# Redesigning a minibinder against an Aquimarina protein

The target was a carboxypeptidase regulatory-like domain-containing protein from Aquimarina.

Target sequence, possibly one domain of the protein: MKKLVLILLVICTACNLDEQDTLDPVFCTDELRAGLEITVKDATVNDLFLTSGITVTIVDGDYTETLVNFDNTNLFVGAFERTGTYVITVRGDNYETFTSTVPIIVDKDICHVITESREIILQPN

Starting binder sequence: QSFRELEEKYKDDPEQLLPIAMMYLYRAKQRGSKEAEEKFKRGKRMLRSGKVDPEELEELVEFVIENQ

Modelled complex:
């Protein structure tokens, strides 16, 4: 039985190897996929994407998250690998606050969340 | 927002900062960085477990800052 204990110790040490984290199906990528991709535009100026001074907040029951605008993009992203039913609120300096009336359902396939993309138009005050 | 601005904004919110750092690690991983690949896998384990170790997160964040 001591040989079985030694084998178990080696297996436990090997459990820290990155290959032991392959609970994902073989055909899945290892990307971290956004559940939500949101663009925000001004209602009055053609093709004016808003990023500076804009806050995009999502709520799923007790869960709250602020979406992130990465540099060099017009996207607000979040809900990374998180399914849910989200109400979106968008606030901006000198804009009326937008709150979604139809929640956005983020589902998943066998590998990743299925990204839900939306464009939200803000009305200037 | 640059990563340094995002890190400053979320430095006290590790649950929000972790996936942000992982997006940058993924980009570095795609460019062929084996160190970024190792750190991305560590971040993925933390995300899956729901427990963010502050020291491990700081290591990921420092790598992203230094490898922008």
């Amino acid at each position: 039985m001591k040989k079985l204990v030694l084998i178990l110790l080696v297996i436990c040490t090997a459990c820290n190897l990155d290959e032991q984290d392959t609970l994902d199906p073989v055909f899945c990528t290892d990307e971290l996929r956004a559940g939500l991709e949101i663009t925000v535009k001004d209602a009055t100026v053609n093709d004016l994407f808003l990023t500076s001074g804009i806050t995009v907040t999502i709520v799923d029951g007790d869960y709250t998250e602020t979406l992130v605008n990465f540099d060099n993009t017009n996207l607000f992203v979040g809900a990374f690998e998180r399914t849910g039913t989200y109400v979106i609120t968008v606030r901006g300096d000198n804009y009326e606050t937008f709150t979604s009336t139809v929640p956005i359902i983020v589902d998943k396939d066998i590998c990743h969340v299925i990204t839900e993309s939306r464009e939200i138009i803000l009305q200037p005050n | 927002q640059s990563f340094r601005e995002l890190e400053e904004k979320y430095k006290d919110d590790p649950e929000q900062l972790l996936p942000i750092a992982m997006m940058y690690l993924y980009r570095a991983k795609q460019r062929g960085s084996k160190e970024a690949e190792e750190k991305f896998k560590r971040g993925k384990r933390m995300l899956r477990s729901g427990k963010v170790d502050p020291e491990e997160l700081e290591e990921l964040v420092e790598f992203v800052i230094e490898n922008q």

Every structure and effect on binding described here came from computation, not from experiment.

## Trial 1: S2->R and F40->Y

Binder S2, in helix 1, grazed target D71, while F40, in helix 3, rested against target loop residues D30, E31 and L32. With both replacements, the design was predicted to bind more tightly and became the running best. R2 hydrogen-bonded to the target backbone at N69, and Y40 at D30 and L32. Both side chains added hydrogen-bond donors, so either could have contributed.

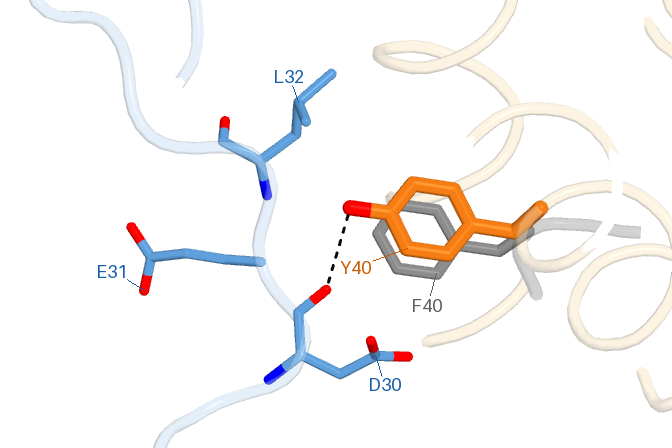
F40->Y beside target D30, E31 and L32, with the old side chain gray, the new one orange and target residues blue. Each close-up shows one of several predicted models, with close polar atoms joined by dashes; the text follows the consensus of the predictions, so the two can differ.

## Trial 2: Y24->M

Binder Y24, in helix 2, lay against target F70 and hydrogen-bonded to target D71. Methionine was predicted to be beneficial and was kept. It retained the F70 contact while the binder shifted, and binder Y10 took over from R2 in bonding to the backbone of target N69. The flexible side chain may have let the helices settle differently.

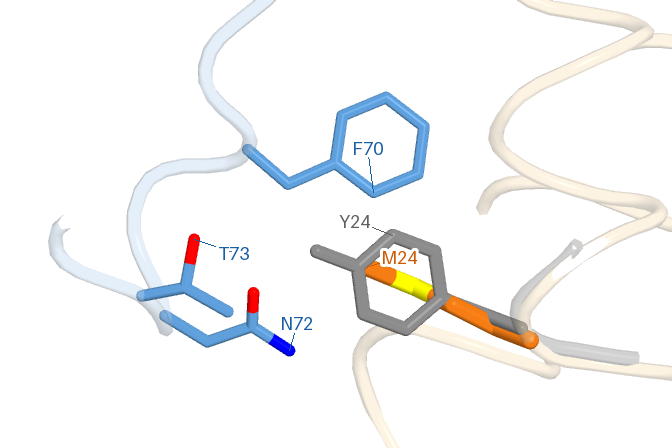
Y24->M near target F70, N72 and T73, with the old binder laid onto the new pose.

## Trial 3: Y10->K, M23->W and Y40->N

Binder Y10, in helix 1, touched target T66, V68 and N69; M23, in helix 2, met target V77 and F80; and Y40 bonded to the backbone of target D30. The variant was predicted to bind far worse, and no reliable bound arrangement emerged. Losing two tyrosine anchors or crowding the interface with tryptophan could have been responsible.

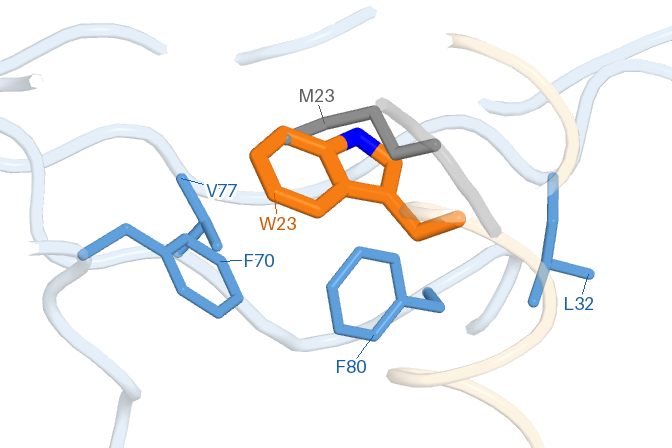
M23->W among target L32, F70, V77 and F80.

## Trial 4: Y26->R

Binder Y26, in helix 2, leaned on target E31. Arginine was computed to be highly unfavorable, and the binder could not be placed with confidence. Although a positive charge might seem suited to glutamate, the ring's broad packing surface probably mattered more.

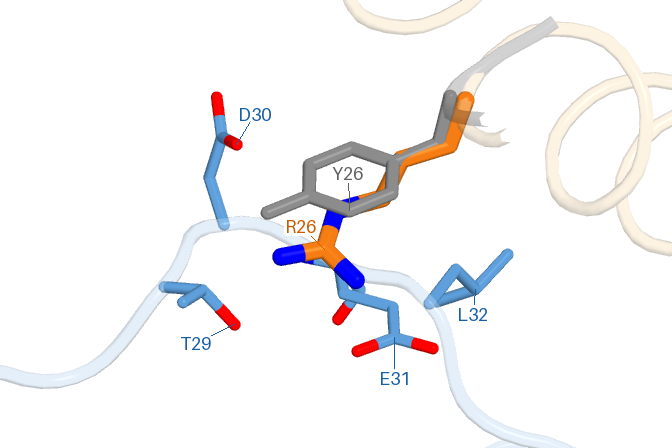
Y26->R near target D30, E31 and L32, with the variant laid onto the earlier pose.

## Trial 5: P19->K and E66->K

Binder P19, in helix 2, contacted target L32 and F80, whereas E66, in helix 4, had no lasting partner on the target. The pair was predicted to be harmful and was dropped. K19 kept proline's contacts, but binder I20 lost target F80, and binder Q16 traded target V68 for E65. Reduced hydrophobic packing may have outweighed the new contacts.

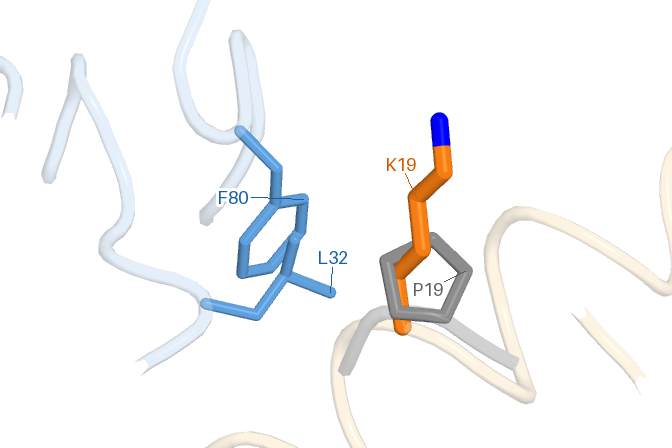
P19->K beside target L32 and F80.

## Trial 6: R4->Y, E5->D and P19->L

In helix 1, binder R4 made no regular target contact and E5 sat near the like-charged target D71; P19 touched target L32 and F80. This design was predicted to bind more weakly than the running best. D5 avoided the close charge pairing, but L19 lost target L32 and binder I20 lost target F80. Those losses possibly outweighed gains elsewhere, including a salt bridge from binder K29 to target D30.

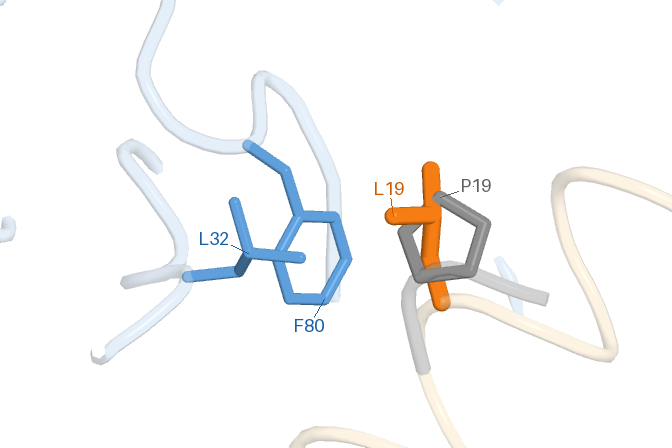
P19->L beside target L32 and F80.

## Trial 7: P19->K, M24->Y and E38->K

Binder P19 still met target L32 and F80, M24 touched target F70, and E38, in helix 3, lacked a stable target contact. The combination was predicted to bind better and became the running best. K19 preserved both contacts, K38 gained none, and Y24 added packing and a hydrogen bond with target T73. Binder Q16 also bonded to target E65. Tyrosine's new partner, T73 instead of D71, may explain the contrast with trial 2, although no replacement was isolated.

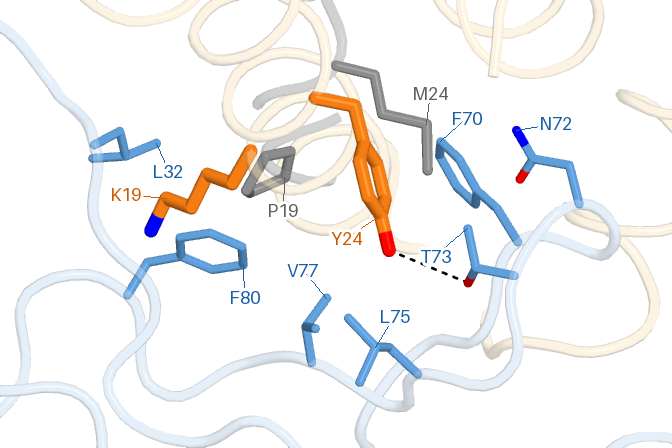
M24->Y and P19->K with target residues including L32, F70, T73 and F80.

## Trial 8: K19->I, A21->R and K44->R

Binder K19 lay on target L32 and F80, A21 in helix 2 touched target F70, and K44 in helix 3 formed a salt bridge with target D30. The replacements were predicted to be strongly deleterious. The binder shifted: I19 kept only F80, R21 lost F70, and R44 exchanged the salt bridge for backbone hydrogen bonds. A long, charged arginine probably fitted poorly where alanine had met an aromatic ring.

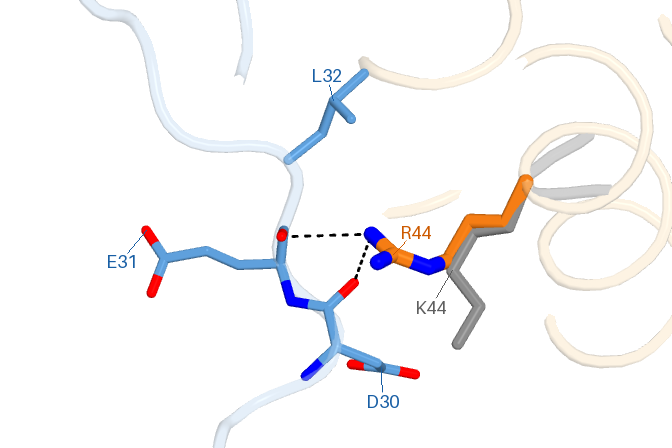
K44->R near target D30, E31 and L32, with the old binder laid onto the new pose.

## Trial 9: K44->R, V64->L and I65->N

Binder K44 paired with target D30; in helix 4, V64 touched target F70, and I65 held target N72 through packing and a backbone hydrogen bond. The variant was predicted to bind much more weakly. L64 still reached F70, but R44 and N65 only brushed the target, and binder Y24 lost its bond to target T73. Loosening at several sites was a likely cause.

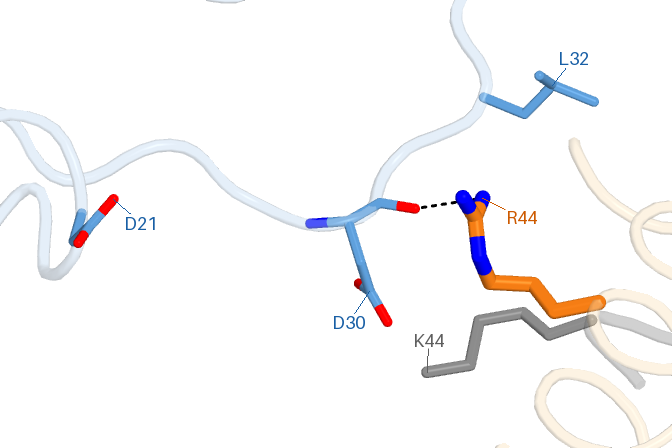
K44->R with target D21, D30 and L32.

## Trial 10: K39->L

Binder K39, in helix 3, had no persistent contact with the target. Leucine was predicted to be neutral, and the running best stayed unchanged. L39 found no partner either, which probably explained the indifference.

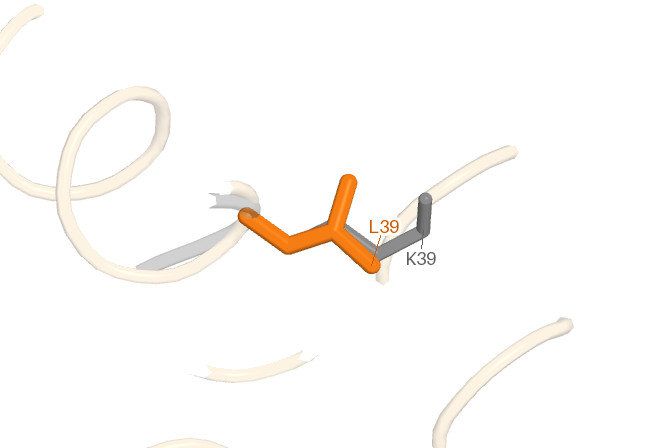
K39->L, with no target residue close enough to draw.

## Trial 11: Y26->K

Binder Y26 rested on target E31 in the running best. With lysine, the design was predicted to bind far worse and had no dependable placement. As with arginine, a flexible positive side chain apparently could not substitute for the ring.

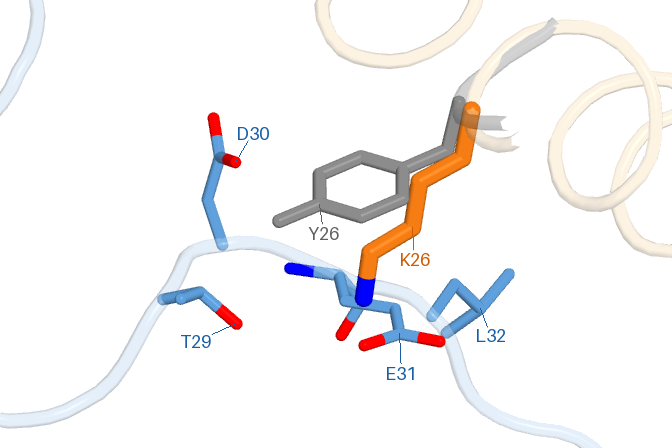
Y26->K near target D30, E31 and L32, with the variant laid onto the earlier pose.

## Trial 12: G43->A, P54->E and E66->K

Binder G43, in helix 3, and P54 and E66, in helix 4, all lacked consistent target contacts. The set was computed to be favorable and was carried forward. None of the new residues engaged the target, although binder R2 gained a salt bridge with target D71. Local contacts did not explain the result; alanine may have steadied its helix better than glycine.

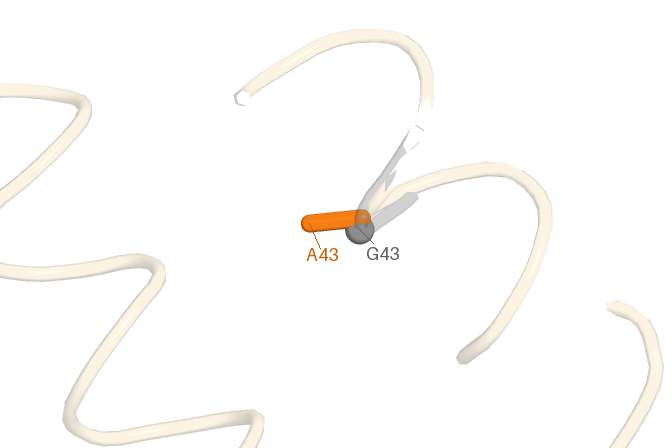
G43->A, with no target residue close enough to draw.

## Trial 13: Y24->H and R27->Y

Binder Y24 contacted target F70 and T73, while R27, also in helix 2, formed a salt bridge with target E37. These replacements were predicted to be very harmful. The binder moved, H24 retained only F70, and Y27 had no stable partner. Removing two polar links together probably cost the helix its positioning.

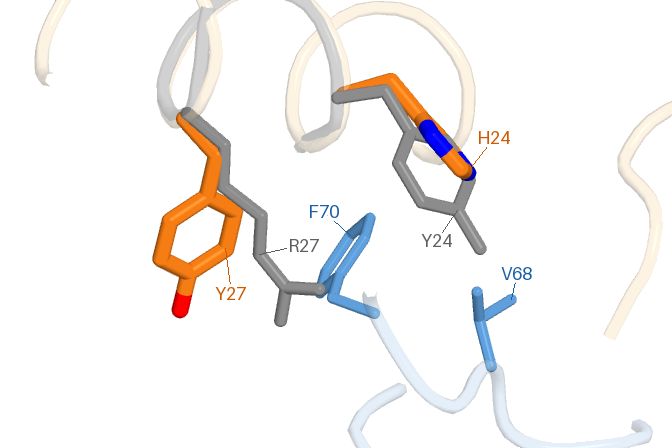
Y24->H and R27->Y with target V68 and F70, the old binder laid onto the new pose.

## Trial 14: M23->Y and Y24->M

Binder M23 sat against target V77 and F80, and Y24 against target F70 and T73. The pair was computed to be highly unfavorable. Y23 added target A34 and a hydrogen bond to target E37, but M24 lost T73, and binder Y10 lost target T66 and N69. Since Y24->M had been predicted to be helpful earlier, the bulkier Y23 was a plausible cause, though the surrounding sequence had also changed.

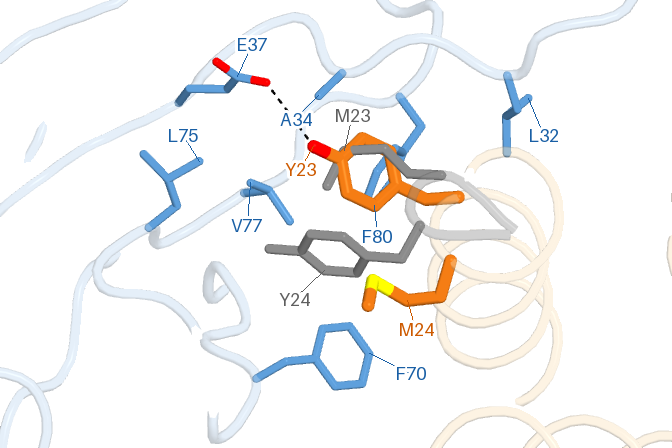
M23->Y and Y24->M with target residues including A34, E37, F70, V77 and F80.

## Trial 15: Y10->K and V64->L

Binder Y10 covered target T66 and V68 and bonded to the backbone of target N69, while V64 touched target F70. The design was predicted to bind much more weakly. K10 held none of tyrosine's contacts, whereas L64 kept F70, suggesting that the missing ring mattered. However, binder A21 lost target F70 in both trials containing V64->L, so leucine may have shared the blame.

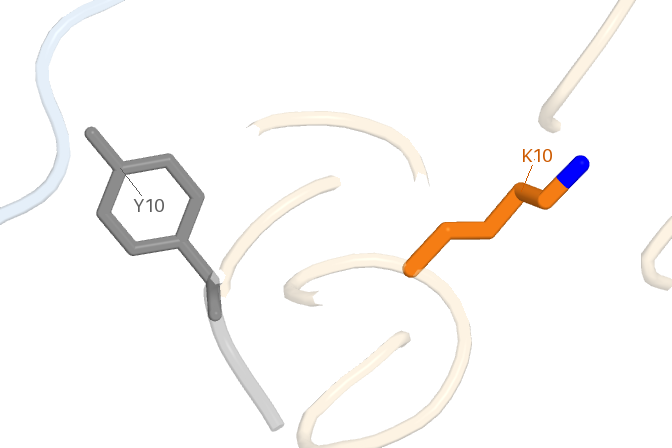
Y10->K, with the old binder laid onto the new pose and no target residue close enough to draw.

## Trial 16: Y40->F

Binder Y40 lay against target D30 and hydrogen-bonded to its backbone. Phenylalanine was predicted to be strongly deleterious, leaving no trustworthy bound arrangement. Only the hydroxyl had been removed, suggesting that its hydrogen bond anchored the binder to this loop.

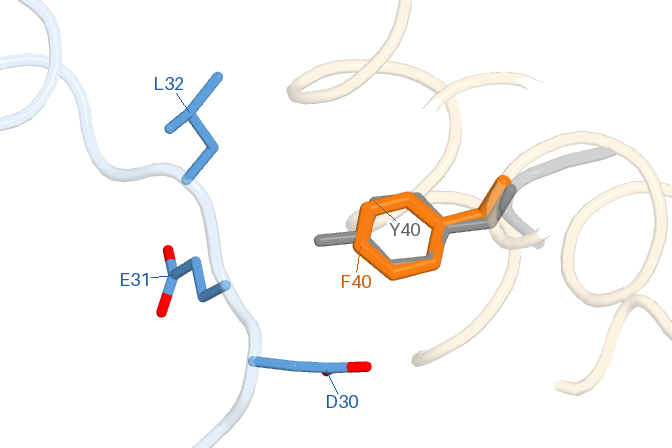
Y40->F near target D30, E31 and L32, with the variant laid onto the earlier pose.

## The overall best design

The design from trial 12 finished best and was predicted to bind far better than the start, with a confidently modelled interface. It carried S2->R, P19->K, E38->K, F40->Y, G43->A, P54->E and E66->K.

Final sequence: QRFRELEEKYKDDPEQLLKIAMMYLYRAKQRGSKEAEKKYKRAKRMLRSGKVDEEELEELVEFVIKNQ

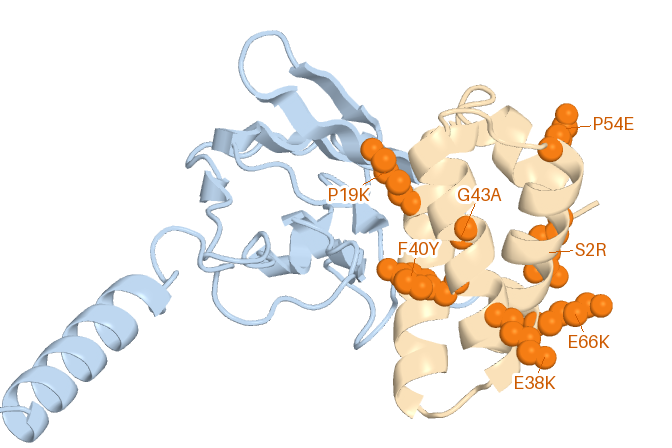
The final complex, with the target pale blue, the binder pale orange and side chains that differ from the start as orange spheres.

## What this target wants from a binder

The predictions favored a hydrophobic center surrounded by polar anchors. Binder L6, I20, A21, M22, M23, V61 and V64 covered target L32, V68, F70, V77 and F80. Single replacements gave the clearest support to binder tyrosines at 26, packing against target E31, and 40, bonding to the backbone of target D30.

Less directly, the predictions favored binder Y10 against target T66, V68 and N69, and positive side chains at binder positions 2, 27 and 44 opposite target D71, E37 and D30, respectively. Binder position 24 accepted methionine or tyrosine against target F70, depending on context.

The binder changes to avoid were positive residues at 26 and loss of the hydroxyl at 40. Larger side chains at 21, 23 and 64, and arginine at 44, also appeared only in designs predicted to bind far worse, though always alongside other replacements.